Mutating an antibody Fv against an archaeal MaoC-like domain-containing protein

The target was an archaeal MaoC-like domain-containing protein: MRYEDFKIGYKGEFSMTITEEKNKQFGDLVGDHNPVHFDEKRMKKSIFGRRATNGFLTESIIGSTLVKMFTSEDSIVIALKKEIKLMAPVFIGDTITATVTVKGTYPEKQRLLCDAIVKKQDAAEVVKAEFLVKILEV

The starting Fv, numbered sequentially along its heavy (H:) and light (L:) chains: VH: EVQLVESGGGLVQPGGSLRLSCAASGFDITDHWMHWVRQAPGKGLEWVAAIWADDGDTYYADSVKGRFTISADTSKNTAYLQMNSLRAEDTAVYYCSRSGDGNALDVWGQGTLVTVSS VL: DIQMTQSPSSLSASVGDRVTITCRASQDILFFLAWYQQKPGKAPKLLIYSASSLQSGVPSRFSGSRSGTDFTLTISSLQPEDFATYYCQQGYSLRITFGQGTKVEIK

This is the structural model for those sequences.
């Protein structure tokens, strides 16, 4: 597909289950060992009641969705700008699904404005986002 | 099975004392905030007190502070509410509950009725 | 303490109706909001925690949402067993507080 094929309303999805291993691997990879994500004893007493997973890990699957929607033999997608709201916690064992929808087009620079939402298996909204992306034709 | 069972309710005169018990099974009370929540007849829910049994940290509603004491015996997996200087407005069903995710109360006992009257 | 204001105080609806109950916090509580169902003579039952997460064993017709300090419990298709009083509860403070309740009656 090429830029002109990506119409308003074009949509894609991607799902991931948050495992203990993913929580640890993400923290190790980026050096984020915040007690909110790792200290079970401290978090049990807190108003969270248990560890919350990293919000950056949760939002990362929007990137996977963008690649699935826009990257092909004809095109590459590049994120230019994002605005992220973390709406609710995600816990180990949750399955999260990102849905991305094209809501605007800027043909002069071959950019798209996309809405994204990430939901848990019970339909709880955990991320709302807006992405400005560029389509590079190859 | 996770369960909470309250006991110790009854009829007591104003100014009297009563001790409620909350026996927990299927989980360790040191992993949760244990709460007492009361409901006067025909009224809504009113939070009373909380304890973190592991270190004894406590919180009280202003309406009961100085009169009620929440405590726990971790060897018996049981929380208690000692109620002193009881008043007619303390008449309620008293529920025991535990904290879960997001500081919600995910397990409740059946409740025990306390009636304070002359 | 944080005040939780529920509306309406009561409502009547038919089986199959979409029912909405709202709860407003007196200050920002982030997502630390729970919803409970209580039937006469019974203990409250947790339905929703963290504003929008469904408690295990709760039917999927129940959902929760948040807009700032306004929170909504929705029953998408009311069933006869949903006759009950519903309470919201903030958990942002260890001194938790409840809304005054909303009684739902089936026509």
């Amino acid at each position: 597909m090429r830029y002109e094929d990506f119409k308003i309303g074009y949509k894609g999805e991607f799902s991931m289950t948050i495992t203990e291993e993913k929580n640890k691997q993400f923290g190790d990879l980026v050096g984020d060992h915040n007690p909110v994500h790792f200290d079970e004893k401290r978090m049990k007493k807190s108003i969270f009641g248990r560890r919350a997973t990293n919000g950056f890990l949760t939002e990362s699957i929007i990137g996977s969705t963008l690649v699935k929607m826009f990257t092909s033999e004809d095109s590459i997608v590049i994120a230019l700008k994002k605005e992220i709201k973390l709406m609710a916690p995600v816990f180990i064992g949750d399955t999260i699904t990102a849905t991305v929808t094209v809501k605007g087009t800027y043909p002069e620079k071959q950019r798209l404005l996309c809405d994204a939402i990430v939901k848990k298996q019970d339909a709880a909204e955990v991320v709302k986002a807006e992405f400005l992306v560029k389509i590079l034709e190859v | 099975e996770v369960q909470l069972v309250e006991s110790g309710g009854g009829l007591v005169q104003p100014g009297g004392s009563l001790r409620l018990s909350c026996a927990a099974s299927g989980f360790d009370i040191t992993d949760h905030w244990m709460h007492w929540v009361r409901q006067a007849p025909g009224k809504g829910l009113e939070w009373v007190a909380a304890i973190w049994a592991d270190d004894g940290d406590t919180y009280y509603a202003d309406s009961v502070k100085g009169r009620f004491t929440i405590s726990a015996d971790t060897s018996k997996n049981t929380a208690y509410l000692q109620m002193n200087s009881l008043r007619a407005e303390d008449t309620a069903v008293y529920y025991c509950s535990r904290s879960g995710d997001g500081n919600a109360l995910d397990v409740w006992g059946q409740g025990t009725l306390v009636t304070v009257s002359s | 303490d944080i005040q939780m204001t529920q509306s309406p105080s009561s409502l009547s609806a038919s089986v199959g109706d979409r029912v909405t109950i709202t709860c407003r916090a007196s200050q920002d509580i982030l997502f630390f909001l729970a919803w409970y169902q209580q039937k006469p003579g019974k203990a409250p039952k947790l339905l929703i925690y963290s504003a929008s997460s469904l408690q295990s064993g709760v039917p999927s017709r129940f959902s929760g949402s948040r807009s700032g300090t306004d929170f909504t419990l929705t029953i998408s298709s009311l069933q006869p067993e949903d006759f009950a009083t519903y309470y919201c509860q903030q958990g942002y403070s260890l001194r938790i507080t409840f809304g005054q309740g909303t009684k739902v009656e089936i026509k």

Every structure and every gain, loss or tie reported here is a computational estimate, not a measurement.

Trial 1, H:p.Asn103Glu, was annotated as strongly affinity-reducing in the prediction. In the starting design, the first reference, this CDR-H3 asparagine packed against target Ile47 and hydrogen-bonded to it backbone to backbone. The mutant could not be placed reliably on the target, so a charge beside that hydrophobic residue is only a possible explanation.

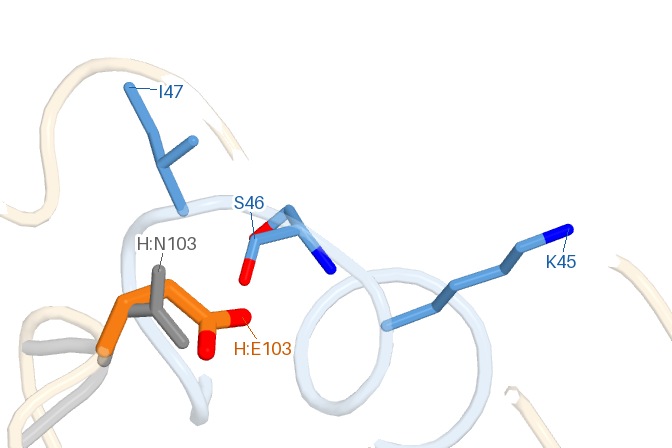
H:p.Asn103Glu near target Lys45, Ser46 and Ile47, with the old side chain gray, the new one orange and target residues blue. In every panel, a dashed line is a polar contact in that particular model; some don't hold up in repeat predictions, and the text doesn't count them.

In trial 2, L:p.Leu94Tyr was predicted to outperform the reference as a binder. The CDR-L3 leucine had packed only against target Ile47. Tyrosine also covered Ser46 and hydrogen-bonded to the Lys45 backbone, suggesting that a ring suited this loop better. The mutation was carried forward.

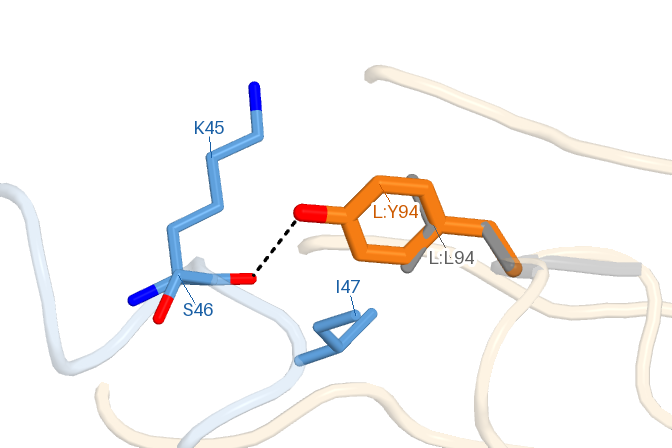
L:p.Leu94Tyr with target Lys45, Ser46 and Ile47.

For trial 3, H:p.Trp52Tyr, the predicted binding outlook was neutral. The CDR-H2 tryptophan lay against target Lys44 and Lys45, while tyrosine reached only Lys45. Aromatic rings pair well with lysine side chains, and the smaller ring apparently sufficed. The reference stayed unchanged.

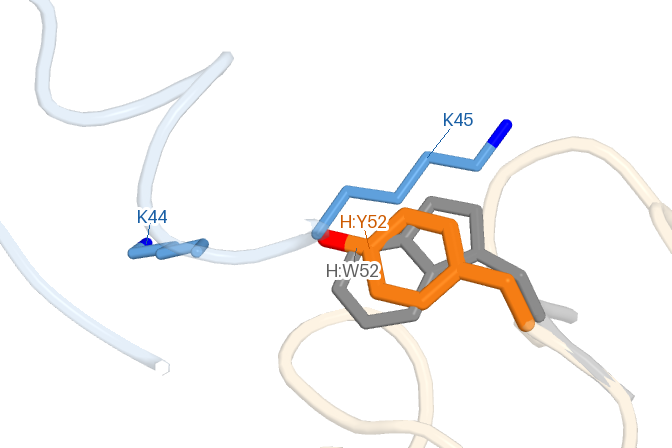
H:p.Trp52Tyr with target Lys44 and Lys45.

With H:p.Trp52Tyr and L:p.Phe31Met in trial 4, the modelled grip on the target was worse. H:Tyr52 again touched only Lys45. In CDR-L1, methionine kept phenylalanine's packing on target Ala88 and Pro89 but lost Phe48. Since the tyrosine alone had been neutral, methionine was the likelier cause in this background. The pair was dropped.

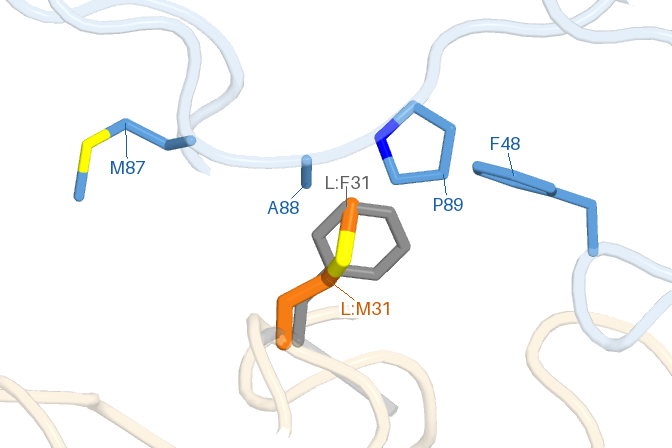
L:p.Phe31Met with target Phe48, Met87, Ala88 and Pro89.

Trial 5, H:p.Trp52Tyr with H:p.Gly102Val, earned a computed annotation of affinity-enhancing. Tyrosine now reached both Lys44 and Lys45. In CDR-H3, valine kept glycine's backbone hydrogen bond with target Phe48 and added packing on Phe91, although L:Ser50 lost contact with Pro89. Given trial 3, the new hydrophobic contact probably supplied the gain. Both mutations joined the reference.

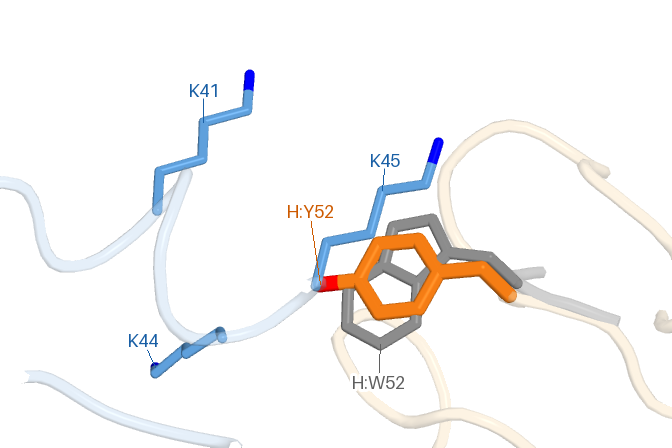
H:p.Trp52Tyr with target Lys41, Lys44 and Lys45.

In trial 6, L:p.Tyr94Phe was expected to match the reference in binding. Removing the hydroxyl cost the hydrogen bond to the target Lys45 backbone, and H:Tyr52 slipped off Lys44, but packing on Ser46 and Ile47 survived. The ring therefore seemed to matter more than its hydroxyl. Tyrosine stayed.

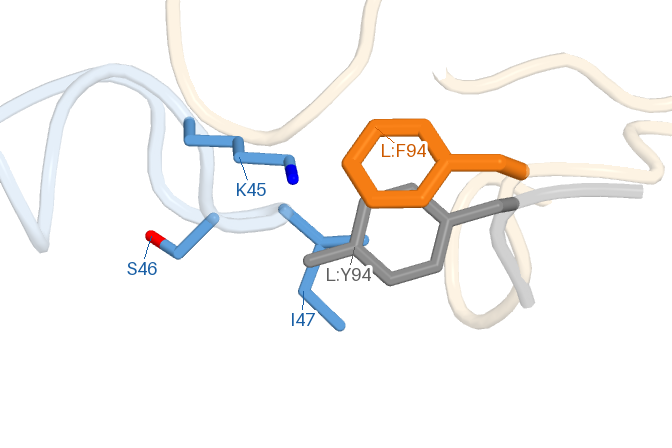
L:p.Tyr94Phe with target Lys45, Ser46 and Ile47.

For trial 7, H:p.Asp101Glu with H:p.Val102Gly, the computed binding outlook was negative. The longer CDR-H3 acid lay against target Arg50 and Phe91 but lost aspartate's salt bridge to Arg50. Glycine kept the backbone bond with Phe48 while giving up valine's packing on Phe91. Either loss could have been responsible, and neither mutation was kept.

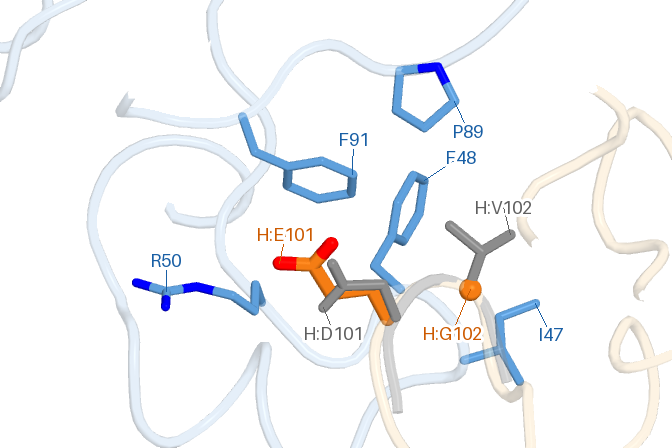
H:p.Asp101Glu and H:p.Val102Gly with target Ile47, Phe48, Arg50, Pro89 and Phe91.

With L:p.Tyr49Leu and L:p.Ser53Gly in trial 8, the Fv was predicted to grip better. The framework tyrosine had only grazed target Lys120, and leucine made no lasting contact. In CDR-L2, glycine gave up serine's hydrogen bond to Lys120 and merely brushed Asp122 and Ala124.

The gains appeared elsewhere. L:Ser52 bonded to the target Glu125 backbone, L:Leu54 switched to a backbone-to-backbone bond with Asp122, and H:Val102 reached Pro89. Smaller side chains may have let CDR-L2 settle against the target, though neither mutation was tested alone. Both entered the reference.

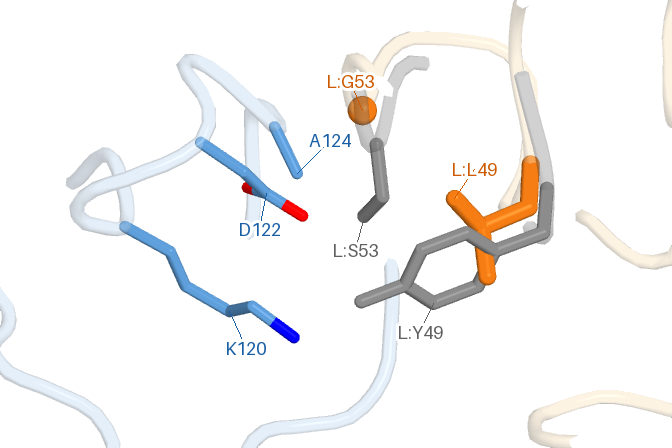
L:p.Tyr49Leu and L:p.Ser53Gly with target Lys120, Asp122 and Ala124.

Trial 9, H:p.Trp33Gln with H:p.Val102Ala, was annotated as sharply reducing predicted affinity. In CDR-H1, glutamine preserved tryptophan's hydrogen bond to the target Lys45 backbone but not its packing, and H:Asp31 stopped packing on Lys44. Alanine still bonded to Phe48 but fell short of Pro89 and Phe91. Hydrogen bonds apparently could not compensate for the lost nonpolar contact, and the pair was discarded.

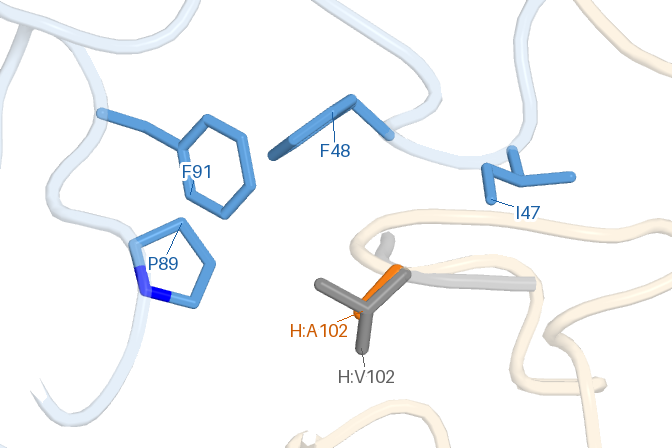
H:p.Val102Ala with target Ile47, Phe48, Pro89 and Phe91.

In trial 10, H:p.Tyr52Glu with H:p.Val102Leu left the reference the far better predicted binder. Leucine kept valine's contacts, adding packing on target Phe48 and a backbone bond with Ile47. Glutamate, however, lost Lys44 and hardly reached Lys45. H:Asp54 gained a salt bridge to Lys45, but H:Asp57 lost its own, and both it and H:Trp33 stopped packing there. Replacing a ring with another acid may have disrupted this site, although strain from leucine could not be excluded. Neither was retained.

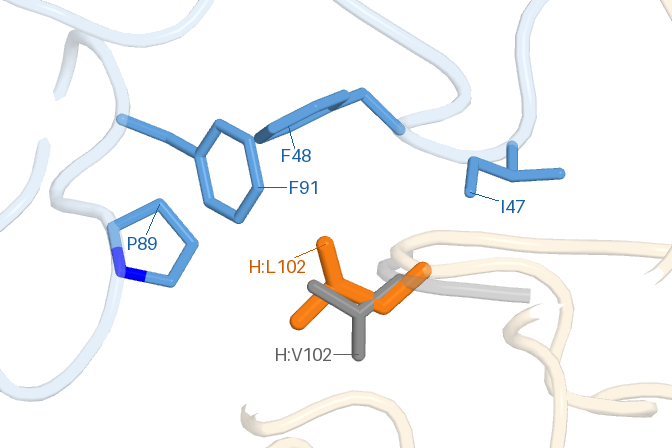
H:p.Val102Leu with target Ile47, Phe48, Pro89 and Phe91.

For trial 11, L:p.Ser52Pro, the modelled binding outlook was negative. Serine's hydrogen bond to the target Glu125 backbone disappeared, and proline only skimmed Met87 and Glu125. L:Leu54 also lost its bond with Asp122, and H:Val102 its packing on Phe91. Proline has no hydroxyl and constrains the backbone, which plausibly unseated CDR-L2. Serine stayed.

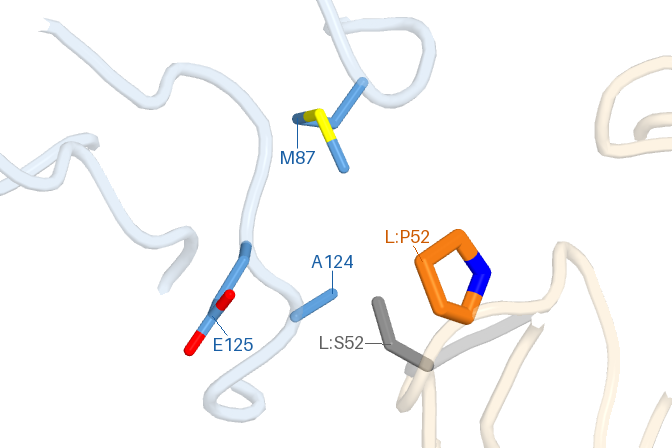
L:p.Ser52Pro with target Met87, Ala124 and Glu125.

With L:p.Ser50Pro and L:p.Gly91Pro in trial 12, the computed grip was much worse. L:Ser50 in CDR-L2 had lightly touched target Ala88 and Pro89, and proline made no stable contact. L:91 in CDR-L3 only grazed Ile47 either way. The damage looked indirect, perhaps through loop distortion, as L:Phe31 lost Phe48 and L:Ser52 lost its bond to Glu125. Both prolines were dropped.

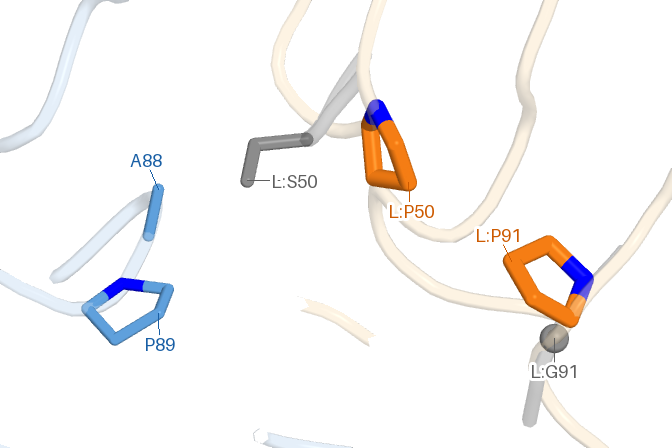
L:p.Ser50Pro and L:p.Gly91Pro with target Ala88 and Pro89.

Trial 13, L:p.Ser52Thr, received a predicted annotation of affinity-neutral. Threonine also carries a hydroxyl and made the same hydrogen bond to the target Glu125 backbone. Its extra methyl seemed to add nothing, and the reference kept serine.

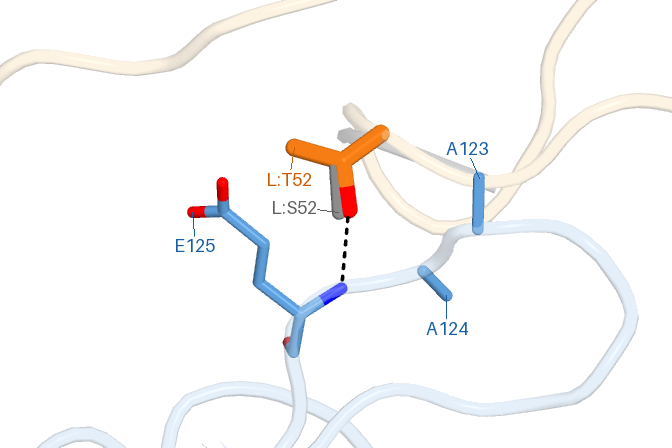
L:p.Ser52Thr with target Ala123, Ala124 and Glu125.

In trial 14, H:p.Asn103Gln with L:p.Tyr94His was predicted to bind about as well as the reference. Glutamine preserved the backbone bond and packing with target Ile47, and histidine reproduced tyrosine's contacts with Lys45, Ser46 and Ile47. Glutamine is about the size of glutamate, which supported charge as the problem in trial 1. H:Val102 lost its packing on Pro89 and Phe91, and the contacts did not explain why that cost so little. The reference was unchanged.

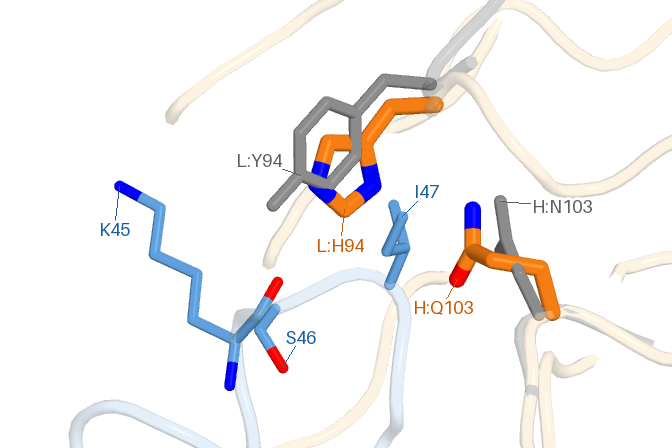
H:p.Asn103Gln and L:p.Tyr94His with target Lys45, Ser46 and Ile47.

For trial 15, L:p.Phe31Met with L:p.Ser52Thr, the expected binding outlook was neutral. Threonine kept the bond to target Glu125. Methionine held Ala88 and Pro89 but lost Phe48 and Met87, both of which phenylalanine now reached. Methionine's effect thus seemed to depend on the background, as the contacts did not explain the difference from trial 4. Neither mutation was adopted.

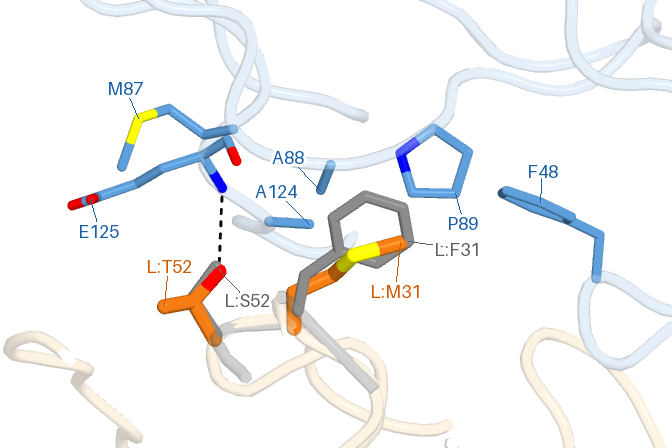
L:p.Phe31Met and L:p.Ser52Thr with target Phe48, Met87, Ala88, Pro89, Ala124 and Glu125.

With L:p.Phe31His in trial 16, the predicted grip was weaker. Histidine packed on target Met87, Ala88 and Pro89 but missed Phe48. Methionine had just missed it too without a clear penalty, so histidine's polarity on this hydrophobic patch may have contributed. Phenylalanine stayed.

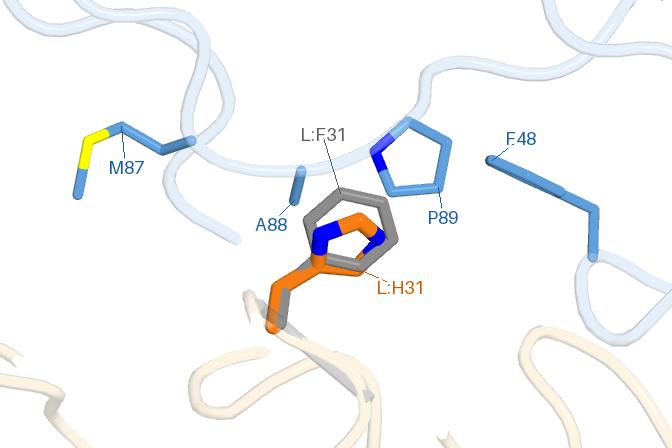
L:p.Phe31His with target Phe48, Met87, Ala88 and Pro89.

Trial 17, L:p.Leu49Tyr with L:p.Tyr92Ile, was annotated as neutral for computed affinity. Where leucine had no lasting contact, the restored tyrosine hydrogen-bonded to target Lys120 and Asp122 and packed on Asp122. L:92 in CDR-L3 only brushed Ile47 before and after. This hinted that L:Gly53 had mattered more in trial 8, although the second mutation clouded the comparison. The pair was not kept.

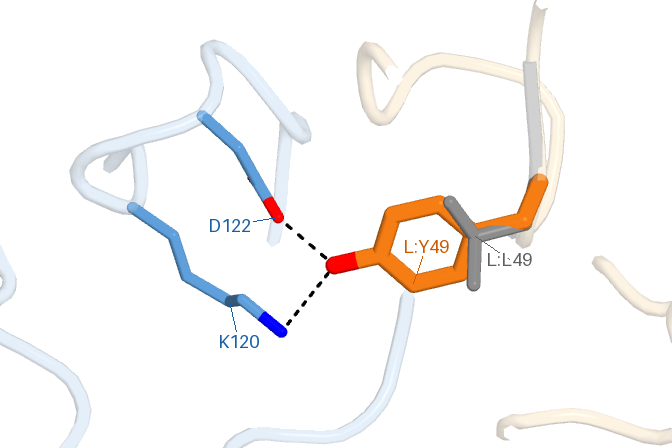
L:p.Leu49Tyr with target Lys120 and Asp122.

The best design overall came from trial 8 and carried H:p.Trp52Tyr, H:p.Gly102Val, L:p.Tyr49Leu, L:p.Ser53Gly and L:p.Leu94Tyr. It was predicted to bind far better than the start, with a confidently modelled interface.

Its sequence: VH: EVQLVESGGGLVQPGGSLRLSCAASGFDITDHWMHWVRQAPGKGLEWVAAIYADDGDTYYADSVKGRFTISADTSKNTAYLQMNSLRAEDTAVYYCSRSGDVNALDVWGQGTLVTVSS VL: DIQMTQSPSSLSASVGDRVTITCRASQDILFFLAWYQQKPGKAPKLLILSASGLQSGVPSRFSGSRSGTDFTLTISSLQPEDFATYYCQQGYSYRITFGQGTKVEIK

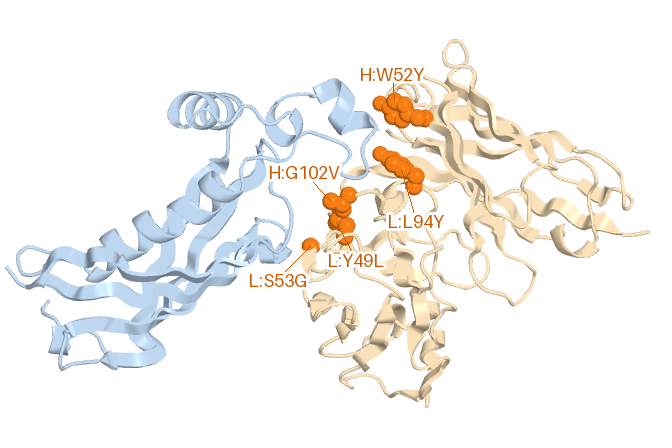
The whole final complex, with the target pale blue, the binder pale orange and side chains that differ from the start as orange spheres.

Around target Lys44 and Lys45, the predictions favored aromatic rings at H:33 and H:52, flanked by salt bridges from H:Asp31, H:Asp55 and H:Asp57. Along Ser46 to Arg50, they favored a ring at L:94, a neutral amide at H:103 and aspartate at H:101, with H:102 and H:103 pairing backbone to backbone with the target loop and L:Phe32 covering Ile47 and Phe48. The hydrophobic patch of Phe48, Met87, Ala88, Pro89 and Phe91 was best served by L:Phe31 and H:Val102. Near Asp122 to Glu125, they favored a small hydroxyl side chain at L:52, glycine at L:53 and a backbone bond from L:Leu54.

The predictions argued against glutamate at H:103, histidine at L:31 and proline at L:52. They also disfavored combinations that stripped rings from the lysine site, lost the Arg50 salt bridge, shrank H:102 or put prolines into the light-chain loops.